# Designing a minibinder for a MalK-like OB fold domain

A phenylalanine sits on a strand near the start of our target's chain, its flat, nonpolar ring a contrast to the charged side chains of the nearby loops. The target is a MalK-like OB fold domain-containing protein from Atribacteria, or possibly one domain of it.

Target sequence: MNFIEGVLWDTSQGKLQVGHLQLEFNTSKNGGKDHKEVILGIRPENIEVSVSPKQGFFEAQSDFIEPIGNRIIIHLVAMKLKMKAKIEKIKEINKGSKVWVKFPSDRILLFDPKNGDKIFP

Starting minibinder, 64 residues: DEIPERFADELRRRLRSAKSDEEARSIAFRVFLRFMDKYDGDDELEEFFRGQVASVAEWRRANQ

Here is the predicted structure of the unmutated complex.
């Protein structure tokens, strides 16, 4: 699983701030007037990757590709953050390729940075 | 093989200095994050590490 530290959850607007990006994060637990620092967890197989720009996707760069049978692990860099995505092999994705990435809201896990308690879902 | 033992040893070693259950959970979580960064990609290892972290407060009470 990928763990991203330093994420700010804007519970009033239903957004997650990851680096300088604002991600939509609508959930029934949104509310109040606080920003909360959380750790974002997402499994590599749940990250969506596109070879072309799409609405709701953010730009990333492939650092290198790791073959694993009929799938690949893409080592991604975005906003100086490193993460891994596990997808089916795509010919257009090579070392150094620009790609577009989405964290589906229903696949995001949030953790308390002080004690690691899961706070979402 | 050695990775689960290294995690348990590191956790036990670091928890000796914990002064409260809150501090113990914080320490355990930081150890968990370090191991996940190093050994990520194995669901069995992740489940083992998470189980050890989840049991930390109970373990401390049983061994005090």
């Amino acid at each position: 699983m990928n763990f991203i530290e330093g994420v700010l959850w804007d519970t009033s607007q239903g957004k997650l701030q990851v680096g300088h990006l604002q991600l939509e994060f609508n959930t029934s637990k949104n509310g109040g007037k606080d920003h909360k620092e959380v750790i974002l967890g997402i499994r590599p197989e749940n990250i969506e990757v596109s070879v072309s720009p799409k609405q709701g996707f953010f730009e990333a760069q492939s650092d290198f590709i790791e073959p694993i049978g009929n799938r690949i692990i893409i080592h991604l860099v975005a906003m100086k953050l490193k993460m891994k995505a596990k997808i089916e092999k795509i010919k257009e994705i090579n070392k150094g390729s620009k790609v577009w990435v989405k964290f589906p809201s229903d696949r995001i896990l949030l953790f308390d940075p002080k004690n690691g308690d899961k706070i979402f879902p | 093989d050695e990775i689960p033992e290294r995690f348990a040893d590191e956790l036990r070693r670091r928890l000796r200095s914990a002064k409260s259950d809150e501090e113990a959970r914080s320490i355990a979580f930081r150890v968990f994050l370090r191991f996940m960064d190093k050994y990520d990609g194995d669901d069995e290892l992740e489940e083992f590490f998470r189980g050890q972290v989840a049991s930390v407060a109970e373990w401390r009470r049983a061994n005090q």

Every structure and binding effect here is computed, and none is measured. Each design is made from, and compared with, the best one so far, which we call the baseline.

## Helices 2 and 3

What happens if Glu46Lys reverses a charge on the binder's helix 3?

Result: Predicted binding is weaker. Neither this design nor the starting one can be placed reliably on the target, so contacts offer no explanation. Glu46 stays.

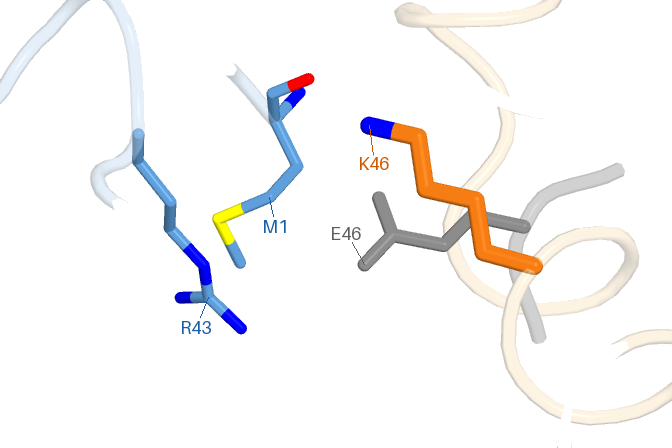
Glu46Lys with target Met1 and Arg43, showing the old side chain in gray, the new one in orange and target residues in blue. Only one of the repeated predictions is pictured each time, with dashes for its possible hydrogen bonds; the text counts only contacts that most of the models share.

What about Phe32Tyr, which adds a hydroxyl to a ring on helix 2?

Result: The substitution is predicted to be deleterious. The ring becomes more polar, but with the binder's position still uncertain, we cannot say what it meets. We keep Phe32.

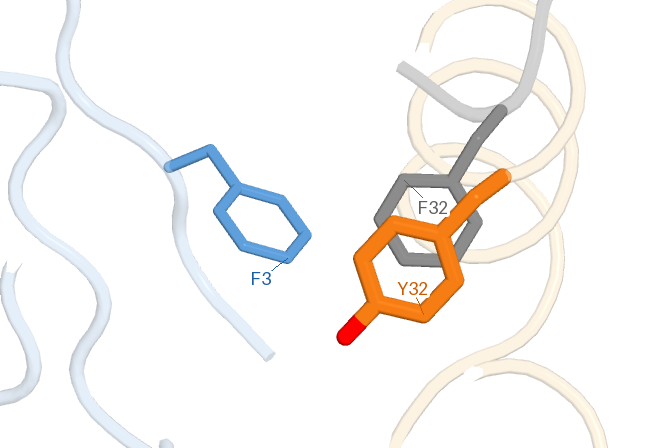
Phe32Tyr, shown with target Phe3.

How does Arg30His, also on helix 2, fare?

Result: Computed binding goes down. Histidine is shorter than arginine and mostly uncharged, though no dependable model of the complex tells us whether either difference matters. Arg30 remains.

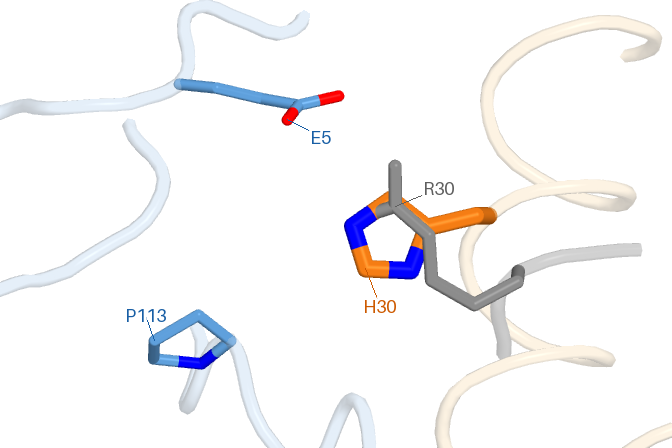
Arg30His, with Glu5 and Pro113 of the target.

Back on helix 3, what does Glu46Pro do?

Result: It is expected to reduce affinity. Proline restricts the backbone and can disturb a helix, but that is only a guess while the binding arrangement is unresolved. The starting design is still the baseline.

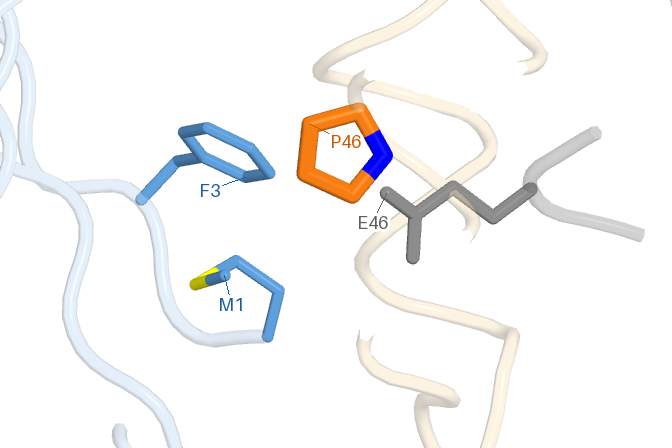
Glu46Pro with target Met1 and Phe3, the old binder laid onto the new pose.

## The face of helix 2

Suppose Ser26Tyr puts a large ring in place of a small side chain on helix 2. What follows?

Result: Predicted binding is stronger. The binder now takes a well-defined position, with its Tyr26 resting against target Lys114. Lysine has a long hydrocarbon stem beneath its charge, which plausibly suits an aromatic face. This design becomes the baseline.

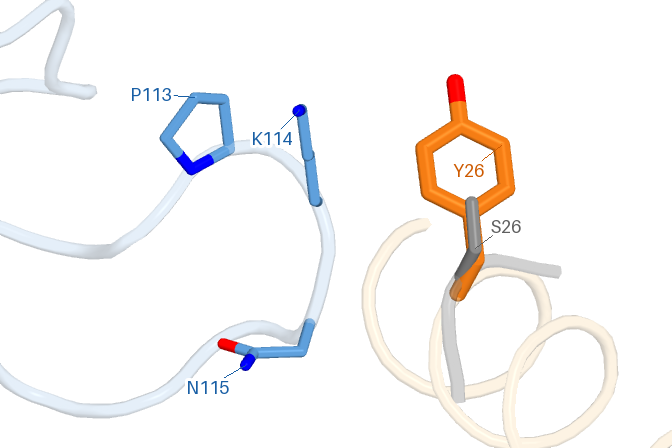
Ser26Tyr, with target Pro113, Lys114 and Asn115.

Farther along the helix, what do you expect from Leu33Ile/Asp37Glu?

Result: The pair is predicted to be beneficial. Binder Leu33 lies against target Phe3 and Ile39, whereas Ile33 keeps only Phe3. Binder Asp37 just grazes target Met1 and Phe3, while the longer Glu37 settles against the Phe3 ring. Binder Asp40 also gains contact with target Pro44. A closer fit around Phe3 may explain the gain, but neither substitution can be credited alone. Both are carried forward.

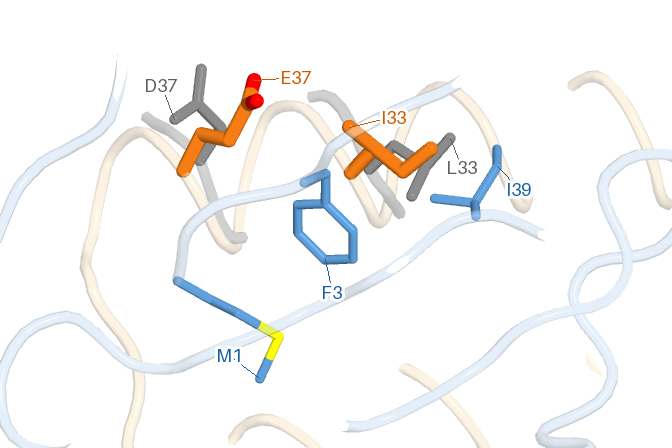
Leu33Ile/Asp37Glu, with target Met1, Phe3 and Ile39.

What comes of Phe29Leu, one hydrophobic side chain for another in the middle of helix 2?

Result: Computed binding goes down sharply. Binder Phe29 nestles among target Ile39, Phe111, Pro113, Asn115 and Gly116; leucine merely brushes Ile39 and Pro113. Binder Asp40 also loses its hydrogen bond to the backbone of target Met1 and its contact with target Pro44. The patch apparently needs the breadth of a ring, so Phe29 stays.

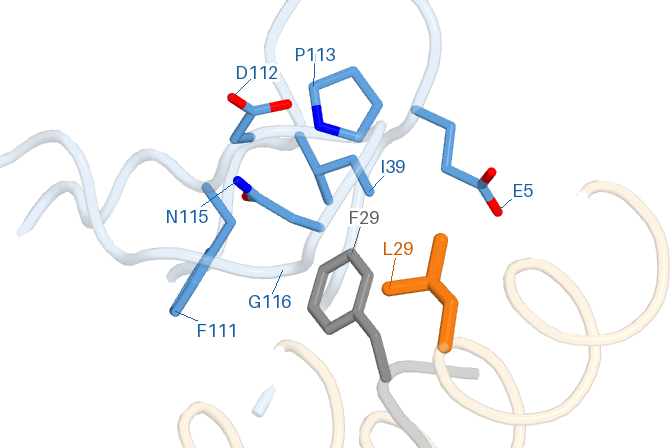
Phe29Leu, with target residues including Ile39, Phe111, Pro113, Asn115 and Gly116.

And if that substitution comes with one on helix 3, as Phe29Leu/Arg50Gln?

Result: Predicted binding is far weaker than the baseline's. Binder Arg50 lies against target Lys118, bringing two positive charges close. Glutamine would remove that repulsion, yet this design has no reliable placement. Losing the Phe29 ring may be explanation enough, and the effect of Arg50Gln alone is unknown. Neither is kept.

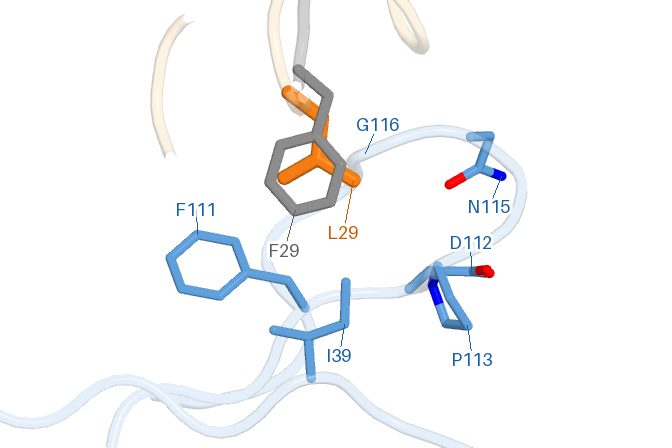
Phe29Leu in the paired design, with target residues including Ile39, Phe111 and Pro113.

Which way does Tyr26Val move things?

Result: It is predicted to weaken binding. Valine hardly reaches target Lys114, and binder Phe29 loses contact with target Asn115. Since serine and valine both fall short of tyrosine, reach and surface area seem to matter here. The baseline keeps Tyr26.

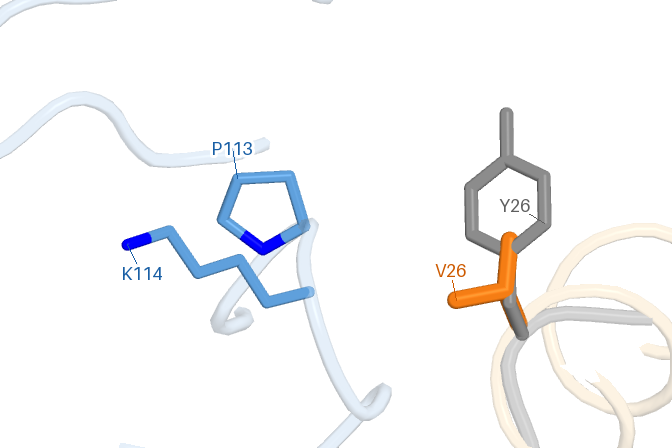
Tyr26Val, with target Pro113 and Lys114.

How about Phe29Tyr/Ile33Val, adding a hydroxyl at one position and removing a carbon a turn away?

Result: The combination is expected to reduce affinity greatly. In the baseline, Phe29 covers the target patch around Phe111 and Ile33 meets target Phe3; the variant cannot be positioned with confidence. Burying a hydroxyl could be costly, and valine could be too short, but we cannot separate the two. Both are dropped.

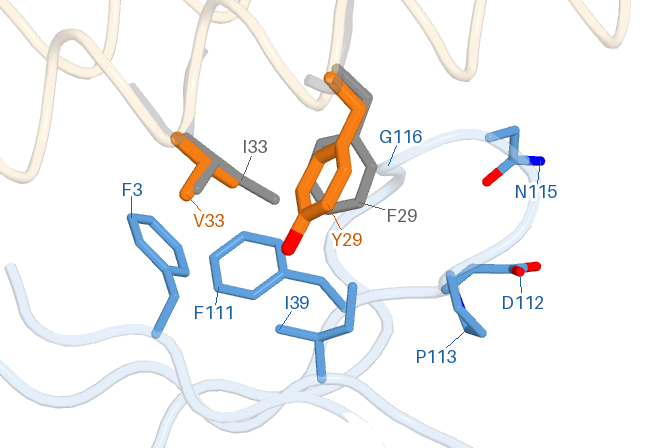
Phe29Tyr/Ile33Val, with target residues including Phe3, Ile39, Phe111 and Pro113.

What if two rings are exchanged for other rings, in Tyr26His/Phe32Trp?

Result: Computed binding goes down. Binder His26 hydrogen-bonds to the backbone of target Lys114, replacing tyrosine's packing, while Trp32 touches target Phe3 and Phe111 just as Phe32 does. Binder Asp40 loses its contacts with target Met1 and Pro44, along with a close approach to the like-charged Glu45. The new hydrogen bond seemingly does not cover the losses, though either substitution could be responsible. The baseline stands.

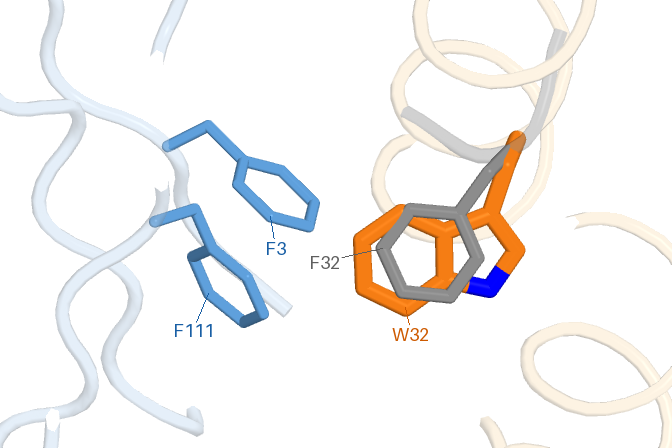
Phe32Trp, with target Phe3 and Phe111.

## The loop and its flanking helices

In the loop between helices 2 and 3, what does Gly41Met bring?

Result: It is predicted to be neutral. Binder Gly41 only skims target Arg43, whereas Met41 hydrogen-bonds to it through the binder's backbone. Meanwhile binder Asp40 loses its contacts with target Met1 and Pro44, and binder Glu46 loses a salt bridge to target Lys118. Gain and losses may cancel, and the baseline is unchanged.

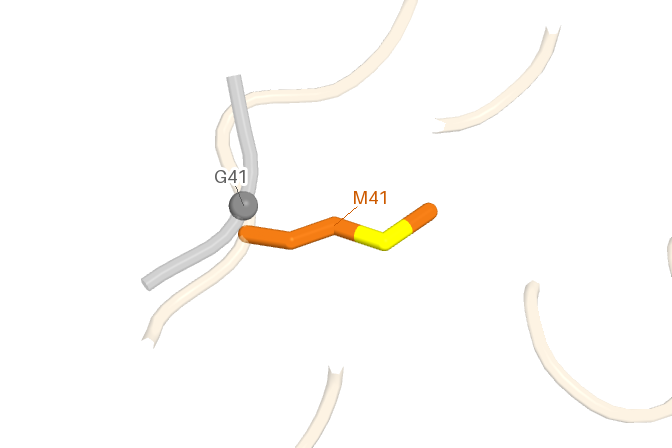
Gly41Met, with no target residue close enough to be drawn.

What would you guess for Gly41Asp/Asp42Glu, in the same loop?

Result: Predicted binding is much weaker. Both original residues make only glancing contact with target Arg43, and the variant has no trustworthy placement. Extra negative charge might upset an already acidic loop, but such light contacts do not explain so large a drop. We keep neither substitution.

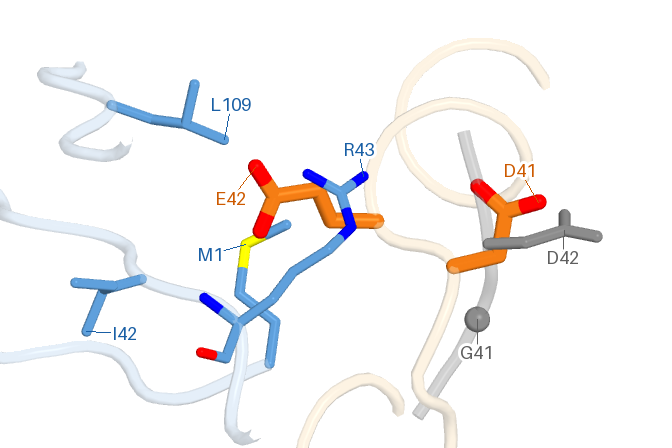
Gly41Asp/Asp42Glu laid onto the earlier design's pose, with target Met1, Ile42, Arg43 and Leu109.

What about replacing an acid in the loop and another on helix 3, with Asp40Tyr/Glu46Gln?

Result: This is predicted to be strongly deleterious. In the baseline, Asp40 forms a salt bridge with target Lys86, besides meeting target Met1 and Pro44, and Glu46 pairs with target Arg43 and Lys118. Uncharged replacements cannot make those bridges, which may be why the complex becomes ill-defined. Each substitution's share is unknown, and both acids stay.

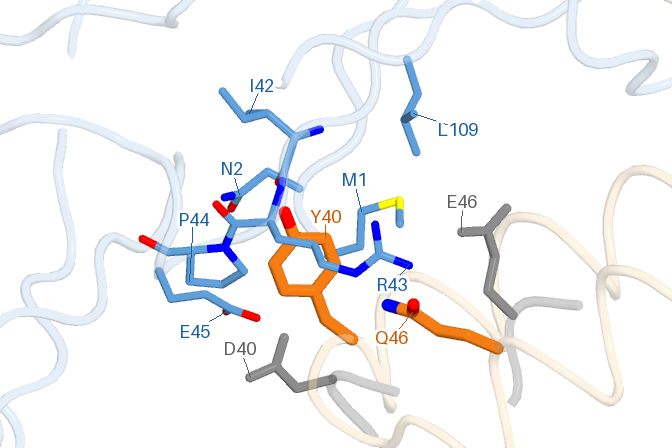
Asp40Tyr/Glu46Gln laid onto the earlier design's pose, with target residues including Met1, Arg43, Pro44 and Glu45.

Returning to helix 2, how does Arg30Tyr compare?

Result: Computed binding goes down steeply. Binder Arg30 makes a salt bridge with target Glu5, while tyrosine finds no lasting partner. Binder Tyr26 and Phe29 also lose touch with target Lys114 and Asn115, respectively, suggesting that the charge pair steadies this stretch of helix. Arg30 is retained.

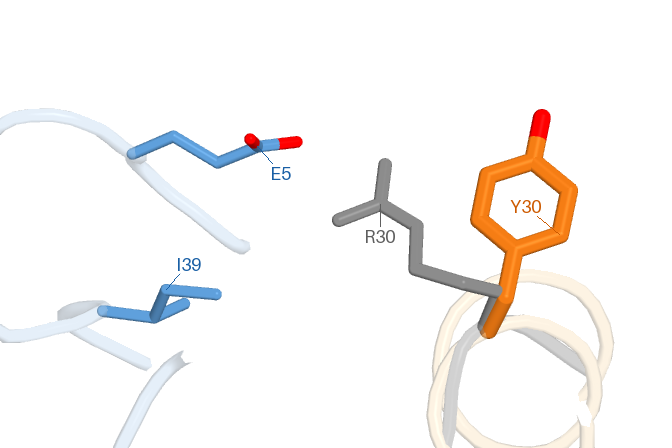
Arg30Tyr, with target Glu5 and Ile39.

What follows from Phe32Leu/Glu46Ala, one substitution on each helix?

Result: The pair is predicted to weaken binding severely. It removes the ring that meets target Phe3 and Phe111 and the acid that pairs with target Arg43 and Lys118, and the binder's position becomes uncertain. Either loss, or both, could be the cause. The baseline holds.

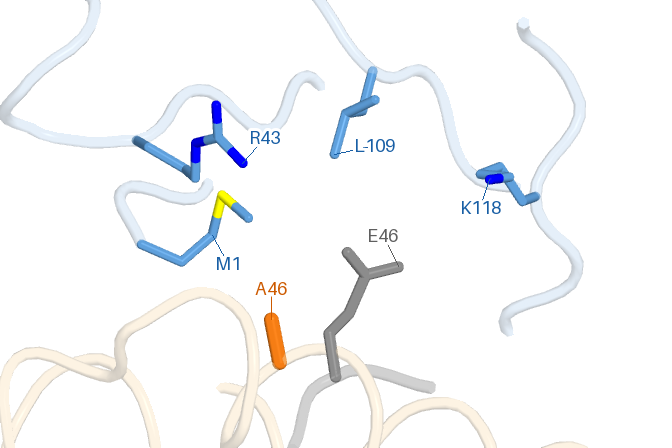
Glu46Ala, with target Met1, Arg43, Leu109 and Lys118.

What does a branched side chain do in the loop, with Gly41Leu?

Result: It is expected to enhance affinity. Glycine's faint contact with target Arg43 becomes a hydrogen bond from the Leu41 backbone. Binder Phe32 gives up target Phe111, and binder Asp40 gives up target Met1 and Pro44. Leucine may favor a useful loop shape, but methionine makes the same bond with no predicted gain, so that bond alone does not explain the outcome. Leu41 is carried forward.

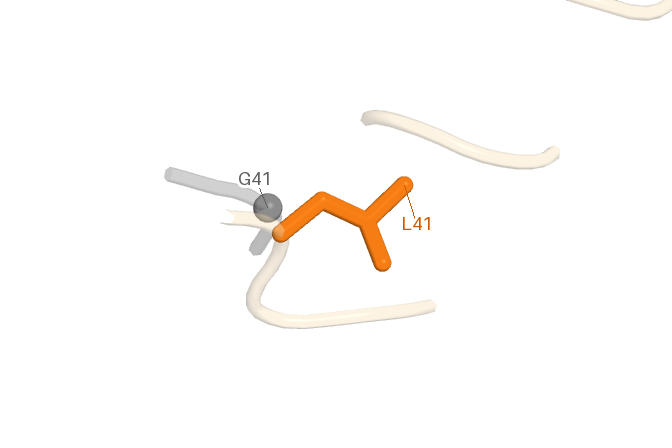
Gly41Leu, with no target residue near enough to appear.

## The whole interface

The best design overall carries Ser26Tyr/Leu33Ile/Asp37Glu/Gly41Leu. Its predicted binding is far stronger than the starting design's, and its interface is modelled with confidence.

Final sequence: DEIPERFADELRRRLRSAKSDEEARYIAFRVFIRFMEKYDLDDELEEFFRGQVASVAEWRRANQ

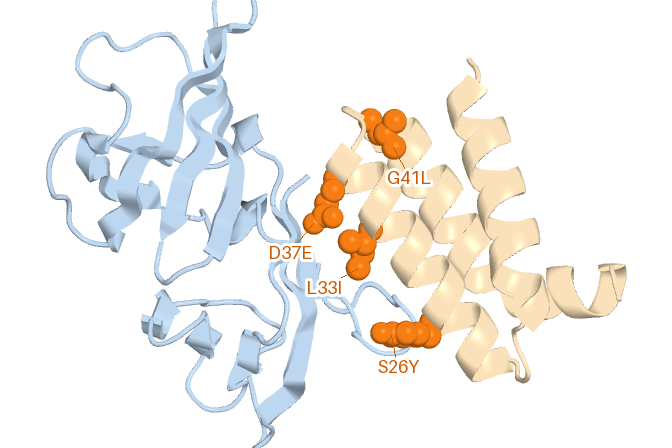
The final complex, with the target in pale blue, the binder in pale orange and side chains that differ from the start as orange spheres.

So what does this target want from a binder? The predictions favor a helix with a broad, largely nonpolar face. Binder Phe29 covers the target patch around Ile39, Phe111 and Pro113, while Tyr26 lays a ring against target Lys114 and Arg25 rests on target Asn115. Binder Phe32, Ile33, Met36 and Glu37 gather around target Phe3, the ring we began with, and Met36 adds a hydrogen bond between its backbone and that of target Met1.

Around this face, the predictions favor complementary charges: binder Arg30 with target Glu5, binder Asp40 with target Lys86, and binder Asp43 with target Arg43. Of these, only Arg30 is tested on its own. At binder position 41, they prefer leucine to glycine or methionine.

They disfavor leucine at binder position 29, small side chains at 26, and histidine or tyrosine in place of Arg30. Designs that replace Phe32, Asp40 or Glu46, or add an acid to the loop, also have weaker predicted binding, but that warning is less certain because it rests on paired substitutions or poorly defined complexes.